Engineer: The target is a putative transcriptional regulator of the XRE family from Actinomycetes, or possibly one domain of it. The site is a mostly helical surface with adjoining loops, and our design is an 87-residue minibinder.

Target sequence: MAPPGIGRLIRLARQRRGLSQYQVADALASCSGNHCVDRNRVARWERGGRVPDPYWRHWLGLVLELPRGRLDQAARISYAQRDYYGRIRR

Starting binder: KKKKKKLKKKLKKALKKFRKAVKRKSSSRDVVLAFVKLSRLARALKNAEGKSEFGKEFDRLMKEAPKMSPEEVRKAFLELIEKFLKQ

Structure prediction before any mutation:
């Protein structure tokens, strides 16, 4: 029913392009010049452990060829899911 | 200097490779990886040049990039590289 969160969107886009999580992390770091991203961070984004902020959503859009609006909408869905979970389970 | 000249040469090669990958309809993976190499070399050259017109334009593009589509960013980036390489 609900559209997928940003982690699933990233994973499907990466897999469709035949890229490893390491390759995405390297691409993000190389394109941005910001090396505070590694494979573990990409994996964490994909499984919903964290939501990439607006800065990383930009670079993810460039690397994965996703419109920024799709990433932002998916992030809103993920934040809503985390808020609900956080309220129930404190 | 020699370091900058080498980087320019590598950048020119990487640009050619990227354009060829797009033209041949290479896999999305190959296109992405070629663009990553271009980006790495362009940033290295910006850093080696210090305060330069190329560097200023590069930084301006990165600031504006969040407001642009991925295709627009890529196109602007390639145009910047081509402009610089013609100098």
């Amino acid at each position: 029913m609900a559209p997928p969160g940003i982690g699933r969107l990233i994973r499907l886009a990466r897999q469709r392009r035949g890229l490893s999580q390491y390759q995405v992390a390297d691409a993000l770091a190389s394109c941005s010049g910001n090396h505070c991203v590694d494979r573990n961070r990409v994996a964490r984004w994909e499984r919903g452990g964290r939501v990439p902020d607006p800065y990383w959503r930009h670079w993810l859009g460039l690397v994965l060829e996703l419109p920024r609006g799709r990433l932002d909408q998916a992030a809103r869905i993920s934040y809503a899911q985390r808020d609900y979970y956080g309220r129930i389970r404190r | 200097k020699k370091k900058k000249k080498k980087l320019k040469k590598k950048l020119k090669k990487a640009l050619k490779k990227f354009r060829k990958a797009v033209k041949r309809k290479s896999s999305s993976r190959d296109v992405v990886l070629a663009f990553v190499k271009l980006s790495r070399l362009a940033r290295a050259l910006k850093n080696a040049e210090g305060k330069s017109e190329f560097g200023k334009e590069f930084d301006r593009l990165m600031k504006e990039a969040p407001k642009m589509s991925p295709e627009e960013v890529r196109k602007a980036f390639l145009e910047l590289i081509e402009k610089f390489l013609k100098q």

Analyst: Every structure and outcome here is a prediction, and none rests on measurement. Each variant is compared with its parent, the best design up to that point.

Engineer: We begin with alanine 65 to serine in the binder's third helix, where the alanine rests against the target's His58. Does this variant bind better than the parent?

Analyst: Yes, predicted binding improves, and the variant becomes the parent. Ser65 forms a hydrogen bond with His58, and the binder's Pro70 gains contact with the target's Leu62. The hydroxyl probably helps by giving the histidine a polar partner while adding little bulk.

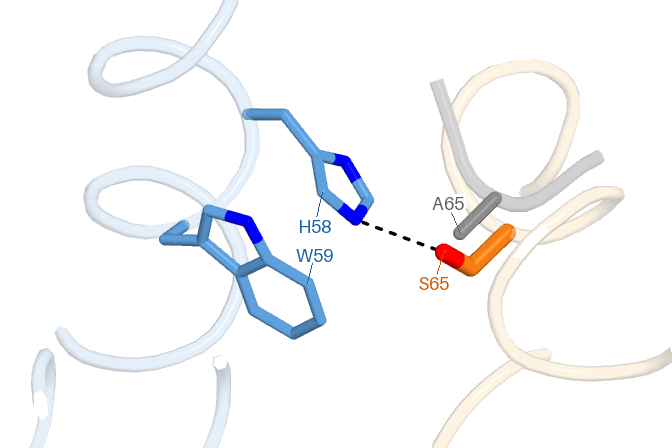
Alanine 65 to serine near the target's His58 and Trp59, with the old side chain gray, the new one orange and target residues blue. Only one of the repeated predictions is pictured each time, with dashes for its possible hydrogen bonds; some don't hold up in repeat predictions, and the text doesn't count them.

Engineer: In the binder's second helix, Val32 touches the target's Leu19. What affinity change is expected for valine 32 to isoleucine?

Analyst: A predicted increase, so the mutation stays. Ile32 keeps Leu19 and also reaches the target's Arg17 and Glu65, suggesting that its extra carbon fills spare room. Elsewhere, the binder's Arg74 gains a hydrogen bond to the backbone of target Leu62, while binder Leu33 loses contact with target Gln23.

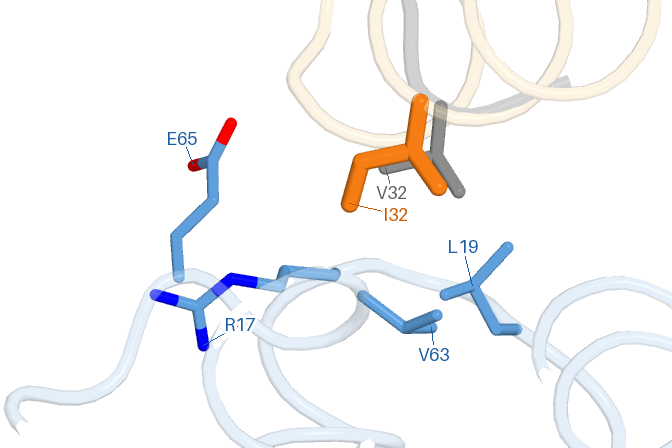
Valine 32 to isoleucine, with the target's Arg17, Leu19, Val63 and Glu65.

Engineer: One turn along, the binder's Val36 sits against the target's Ala27. Does valine 36 to histidine cost us any binding?

Analyst: Yes, the predicted loss is large. The variant has no reliably modelled pose, so its contacts are unknown. A bigger, polar ring may simply not fit where valine meets the alanine.

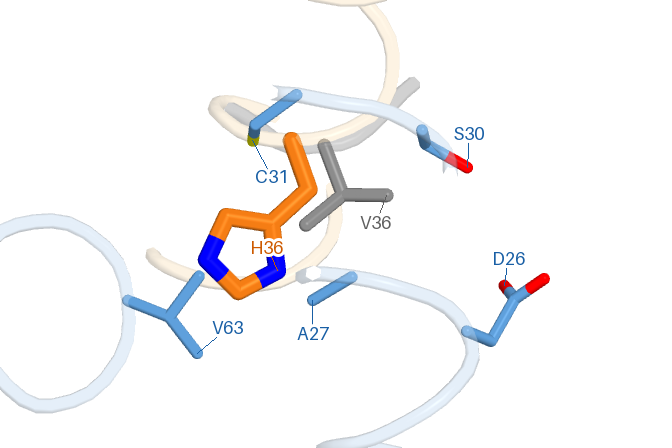
Valine 36 to histidine, with the target's Asp26, Ala27, Ser30, Cys31 and Val63.

Engineer: Pro66, in the binder's third helix, touches the target's His58. Does proline 66 to phenylalanine improve on the parent?

Analyst: Yes, computed binding is stronger, and this is the new parent. Phe66 lies against the target's Tyr55, His58 and Trp59, a group of aromatic side chains that plausibly suits another ring. The gain comes even though binder Arg74 loses its hydrogen bond to the backbone of target Leu62.

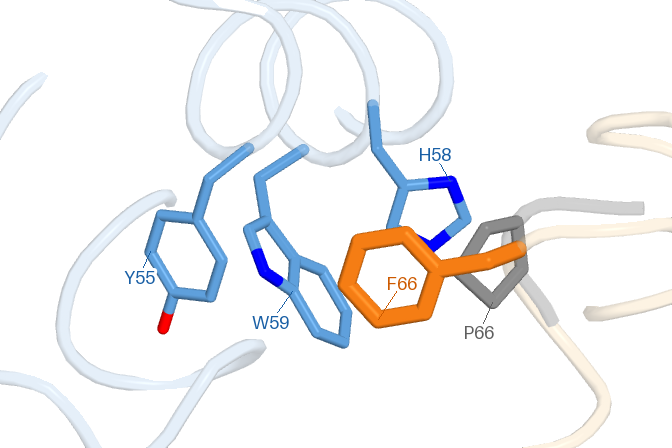
Proline 66 to phenylalanine, with the target's Tyr55, His58 and Trp59.

Engineer: With the binder's Phe66 against those aromatic residues, what should we expect from phenylalanine 66 to leucine?

Analyst: A large decrease in predicted affinity. The leucine still touches the target's His58 and Trp59 but misses Tyr55. Being hydrophobic seems insufficient here, and the reach and flat face of the ring probably matter.

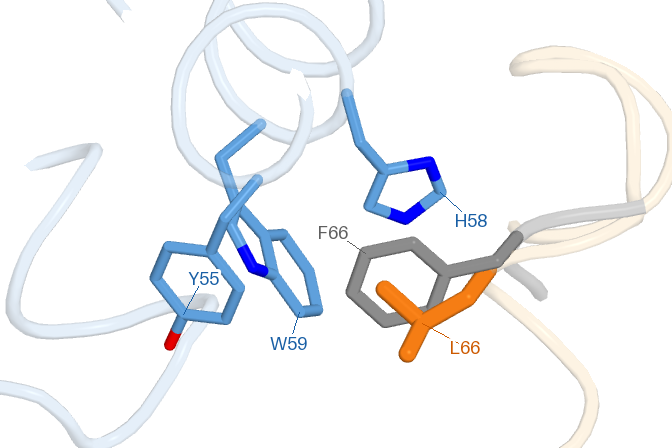
Phenylalanine 66 to leucine, with the target's Tyr55, His58 and Trp59.

Engineer: Arg74, in the binder's fourth helix, lies against the target's Glu65 and forms a salt bridge with it. Is there a cost to changing arginine 74 to lysine?

Analyst: No, modelled binding holds about level, and the parent stays as it is. Lys74 keeps the salt bridge, though it now leans on the target's Leu62. Either positive side chain appears able to serve the glutamate.

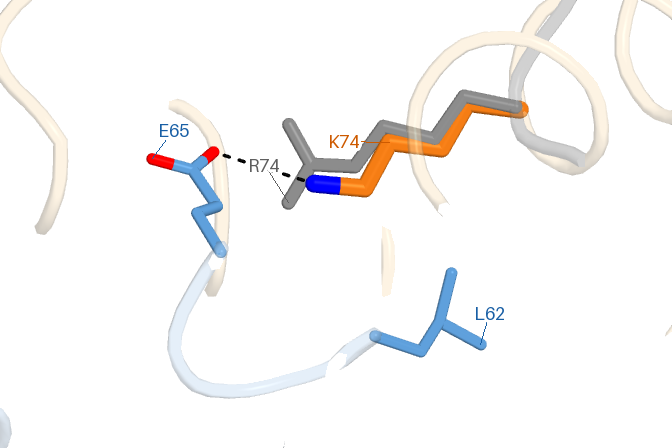
Arginine 74 to lysine, with the target's Leu62 and Glu65.

Engineer: This variant pairs arginine 43 to alanine with serine 65 to glutamate. Arg43, in the binder's second helix, hydrogen-bonds to the backbone of the target's Cys31 and Ser32 and touches its Gly33, while binder Ser65 bonds to target His58. Is binding improved?

Analyst: No, it is predicted to decline sharply, and no dependable pose emerges. Alanine cannot make the arginine's side-chain hydrogen bonds, and glutamate may be too long for the serine's place. Either mutation, or both, could be responsible.

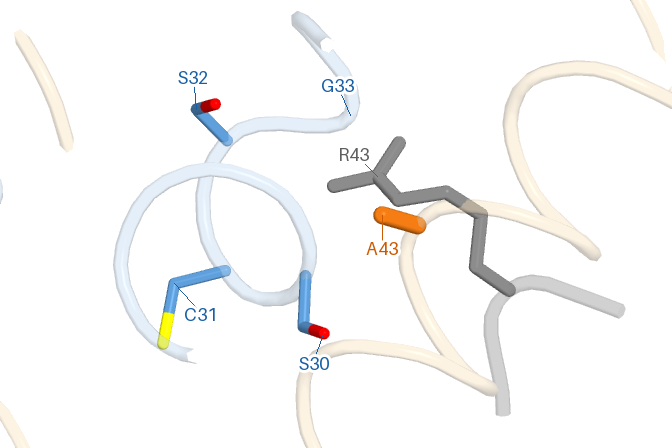
Arginine 43 to alanine, with the target's Ser30, Cys31, Ser32 and Gly33.

Engineer: Early in the binder's second helix, Arg29 lies on a target loop at Gly18 and Leu19 and hydrogen-bonds to the Gly18 backbone. What is the expected change for arginine 29 to tyrosine?

Analyst: A large drop in computed affinity. Tyr29 keeps Leu19, touches and hydrogen-bonds to the target's Gln23, and makes a backbone-to-backbone hydrogen bond with target Arg17. However, the Gly18 contacts disappear, and binder Leu33 comes off Leu19. The new bonds apparently do not make up for arginine's hold on the loop.

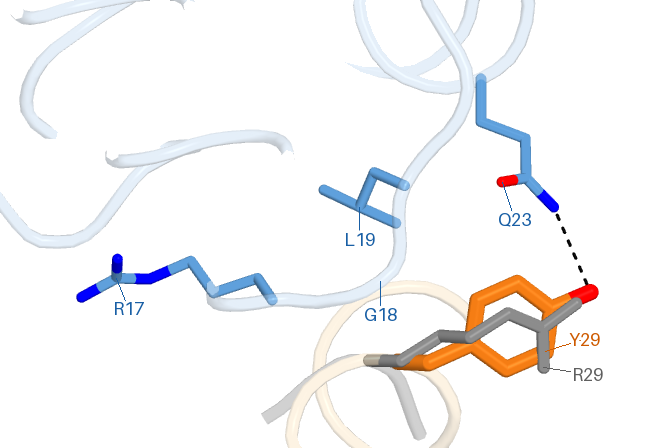
Arginine 29 to tyrosine, with the target's Arg17, Gly18, Leu19 and Gln23.

Engineer: Arginine 29 to glutamate reverses the binder's charge beside the target's Gly18 and Leu19. Do we give up any binding?

Analyst: Yes, predicted binding weakens. Glu29 touches only Leu19. A charged glutamate side chain cannot donate a hydrogen bond to a backbone carbonyl as arginine can, which may account for the loss.

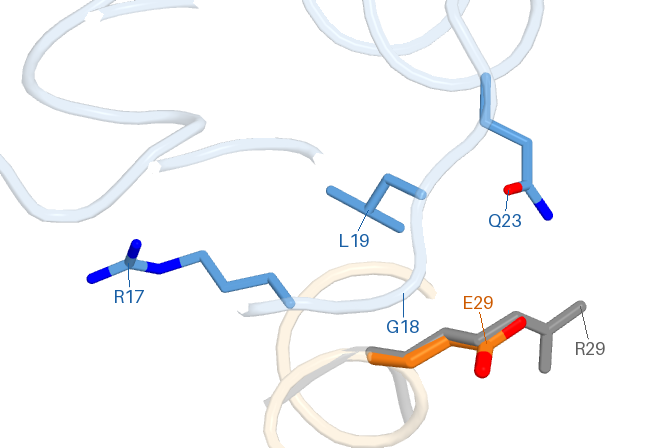
Arginine 29 to glutamate, with the target's Arg17, Gly18, Leu19 and Gln23.

Engineer: Now take leucine 33 to phenylalanine together with arginine 74 to glutamate. Leu33, in the binder's second helix, touches the target's Leu19, and Arg74 has its salt bridge to the target's Glu65. Does the pair bind better than the parent?

Analyst: No, modelled binding is far weaker, and the pose is too uncertain to read. Facing one glutamate with another should be repulsive, and phenylalanine may crowd the loop, but this variant cannot separate the two effects.

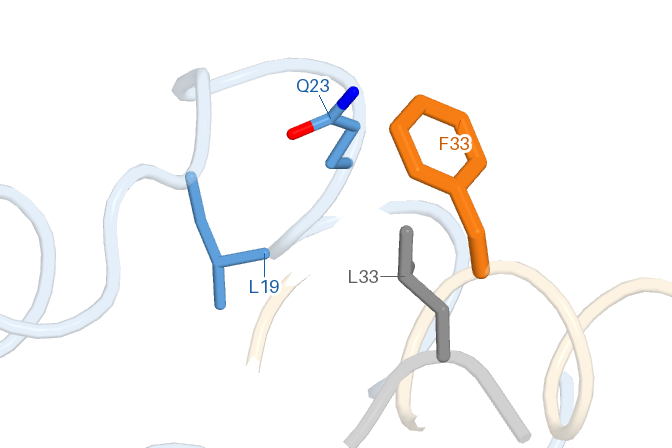
Leucine 33 to phenylalanine, with the target's Leu19 and Gln23.

Engineer: Back at the binder residue that meets the target's Gly18 and Leu19, how should affinity respond to arginine 29 to tryptophan?

Analyst: It is predicted to fall steeply. Trp29 retains Leu19 but neither touches nor bonds to Gly18. As with tyrosine, a bulky ring seems a poor substitute for a flexible chain tipped with hydrogen-bond donors.

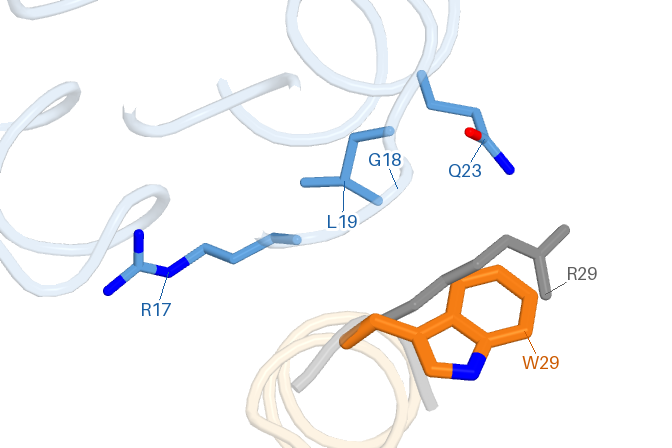
Arginine 29 to tryptophan, with the target's Arg17, Gly18, Leu19 and Gln23.

Engineer: Arginine 29 to valine puts a small binder side chain at that same loop contact. Does it cost anything?

Analyst: Yes, computed binding declines, though less than with the rings. Val29 touches only the target's Leu19, and binder Leu33 loses its own contact with that leucine. All four replacements give up target Gly18, which points to that interaction as the arginine's likely contribution.

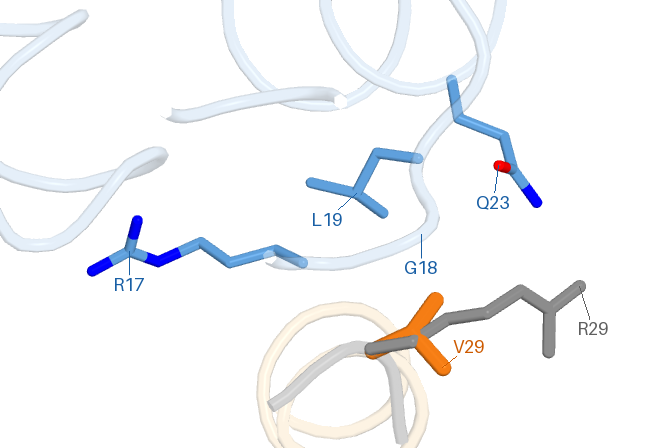
Arginine 29 to valine, with the target's Arg17, Gly18, Leu19 and Gln23.

Engineer: The parent still has Phe66 against the target's Tyr55, His58 and Trp59. Does phenylalanine 66 to isoleucine improve binding?

Analyst: No, it is expected to weaken. Ile66 only grazes the target's His58 and Arg68, although binder Met62 gains contact with Trp59. Losing the ring is again the likely cause. The contacts do not clearly explain why isoleucine suffers less than leucine.

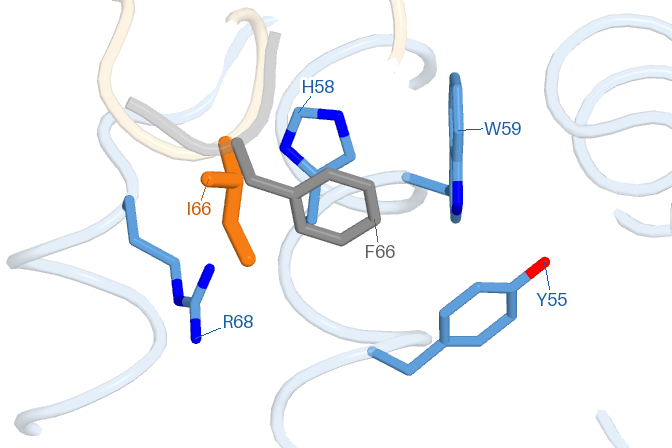
Phenylalanine 66 to isoleucine, with the target's Tyr55, His58, Trp59 and Arg68.

Engineer: Another variant combines serine 39 to methionine, in the binder's second helix, with proline 70 to asparagine, in its fourth. The serine touches the target's Cys31, and the proline the target's Gly61 and Leu62. What affinity change is expected?

Analyst: A predicted increase, and both mutations pass into the parent. Met39 stays on Cys31, while Asn70 touches Leu62 and hydrogen-bonds to the target backbone at Gly61, Leu62 and Leu66. Binder Arg43 shifts a backbone hydrogen bond from the target's Ser32 to its Ser30, and binder Met62 gains contact with target Ser32 and Trp59. The amide may satisfy exposed backbone groups where a target helix ends, and methionine may cover the cysteine better, but neither can be credited alone.

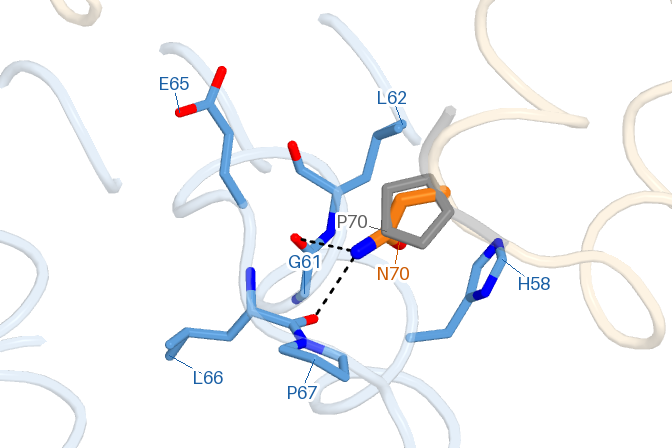
Proline 70 to asparagine, with the target's His58, Gly61, Leu62, Glu65, Leu66 and Pro67.

Engineer: The binder's Leu33 rests on the target's Leu19. Does leucine 33 to proline carry a cost?

Analyst: Yes, modelled binding drops. Pro33 makes no consistent contact with the target, and binder Arg29 loses its hold on target Gly18 and Leu19, hydrogen bond included. Binder Ser28 does gain contact with target Glu65. Proline lacks the backbone NH that helps hold a helix together, so it may distort this stretch and displace the arginine.

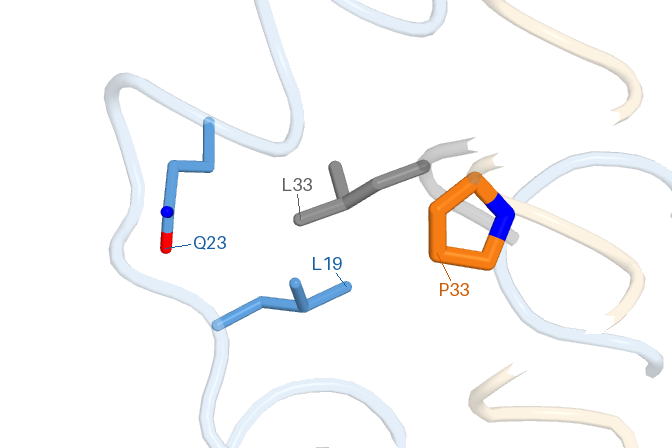
Leucine 33 to proline, with the target's Leu19 and Gln23.

Engineer: Consider valine 36 to alanine with methionine 62 to arginine. Binder Val36 touches target Ala27, and Met62, in the binder's third helix, touches target Ser32 and Trp59. Is this an improvement on the parent?

Analyst: No, predicted binding is on a par, and neither mutation is kept. Ala36 still meets Ala27, Arg62 keeps Trp59 but not Ser32, and binder Leu33 gains contact with target Gln23. Position 36 seems to accept a small side chain more readily than histidine, though the two mutations could be offsetting each other.

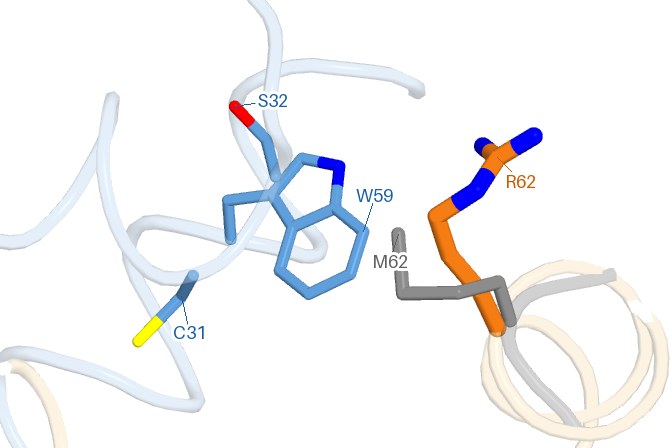
Methionine 62 to arginine, with the target's Cys31, Ser32 and Trp59.

Engineer: In the current parent, Arg74 still lies against the target's Glu65 in a salt bridge. What change is expected from arginine 74 to lysine in this background?

Analyst: None to speak of in predicted affinity, so arginine stays. Lys74 again preserves the salt bridge and touches the target's Leu62, supporting the idea that charge matters more here than exact shape.

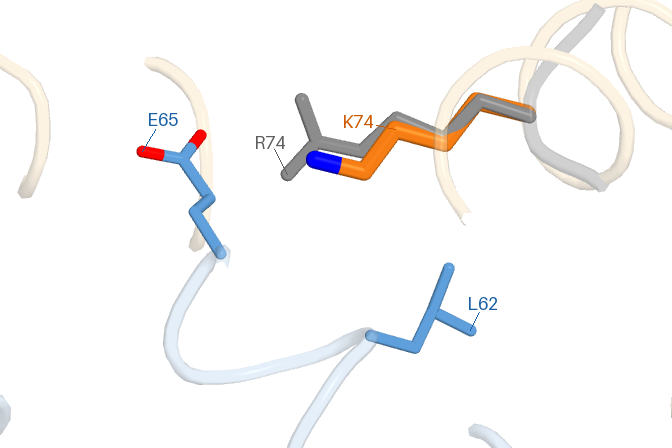
Arginine 74 to lysine, beside the target's Leu62 and Glu65.

Engineer: Which design comes out best overall?

Analyst: The one carrying alanine 65 to serine, valine 32 to isoleucine, proline 66 to phenylalanine, serine 39 to methionine and proline 70 to asparagine. It is predicted to bind far better than the starting design, and its interface is modelled with confidence.

Final binder: KKKKKKLKKKLKKALKKFRKAVKRKSSSRDVILAFVKLMRLARALKNAEGKSEFGKEFDRLMKESFKMSNEEVRKAFLELIEKFLKQ

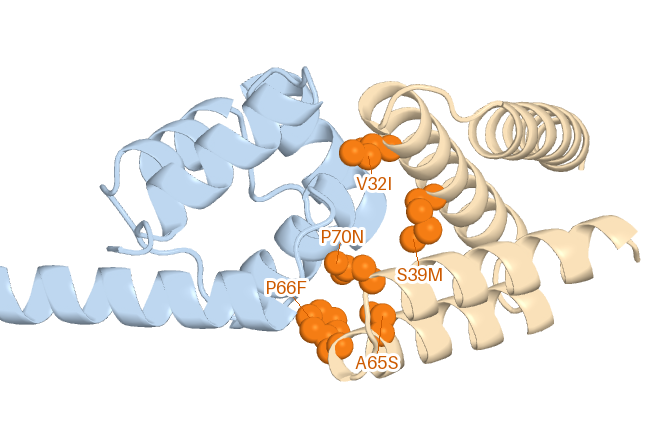
The whole final complex, with the target pale blue, the binder pale orange and the side chains that differ from the start as orange spheres.

Engineer: So what does this target want from a binder?

Analyst: Along the binder's second helix, the predictions favor Arg29 reaching the backbone of target Gly18, with hydrophobic Ile32 and Leu33 around target Leu19 and a compact residue at 36 against target Ala27. The best design also sets Met39 on target Cys31, Arg43 along the neighboring target backbone, and Arg40 in a salt bridge with target Asp26, though no variant isolates those three.

In the binder's third helix, they favor a small hydrogen-bonding residue at 65 for target His58, and phenylalanine at 66 for target Tyr55, His58 and Trp59. In the fourth, they favor arginine or lysine at 74 opposite target Glu65 and, at least alongside Met39, an asparagine at 70 bonding to the target backbone.

The predictions argue against replacing the binder's Arg29, trading its Phe66 for leucine or isoleucine, or placing histidine at 36 or proline at 33. They also disfavor alanine at 43 with glutamate at 65, and phenylalanine at 33 with glutamate at 74, each judged only as a pair.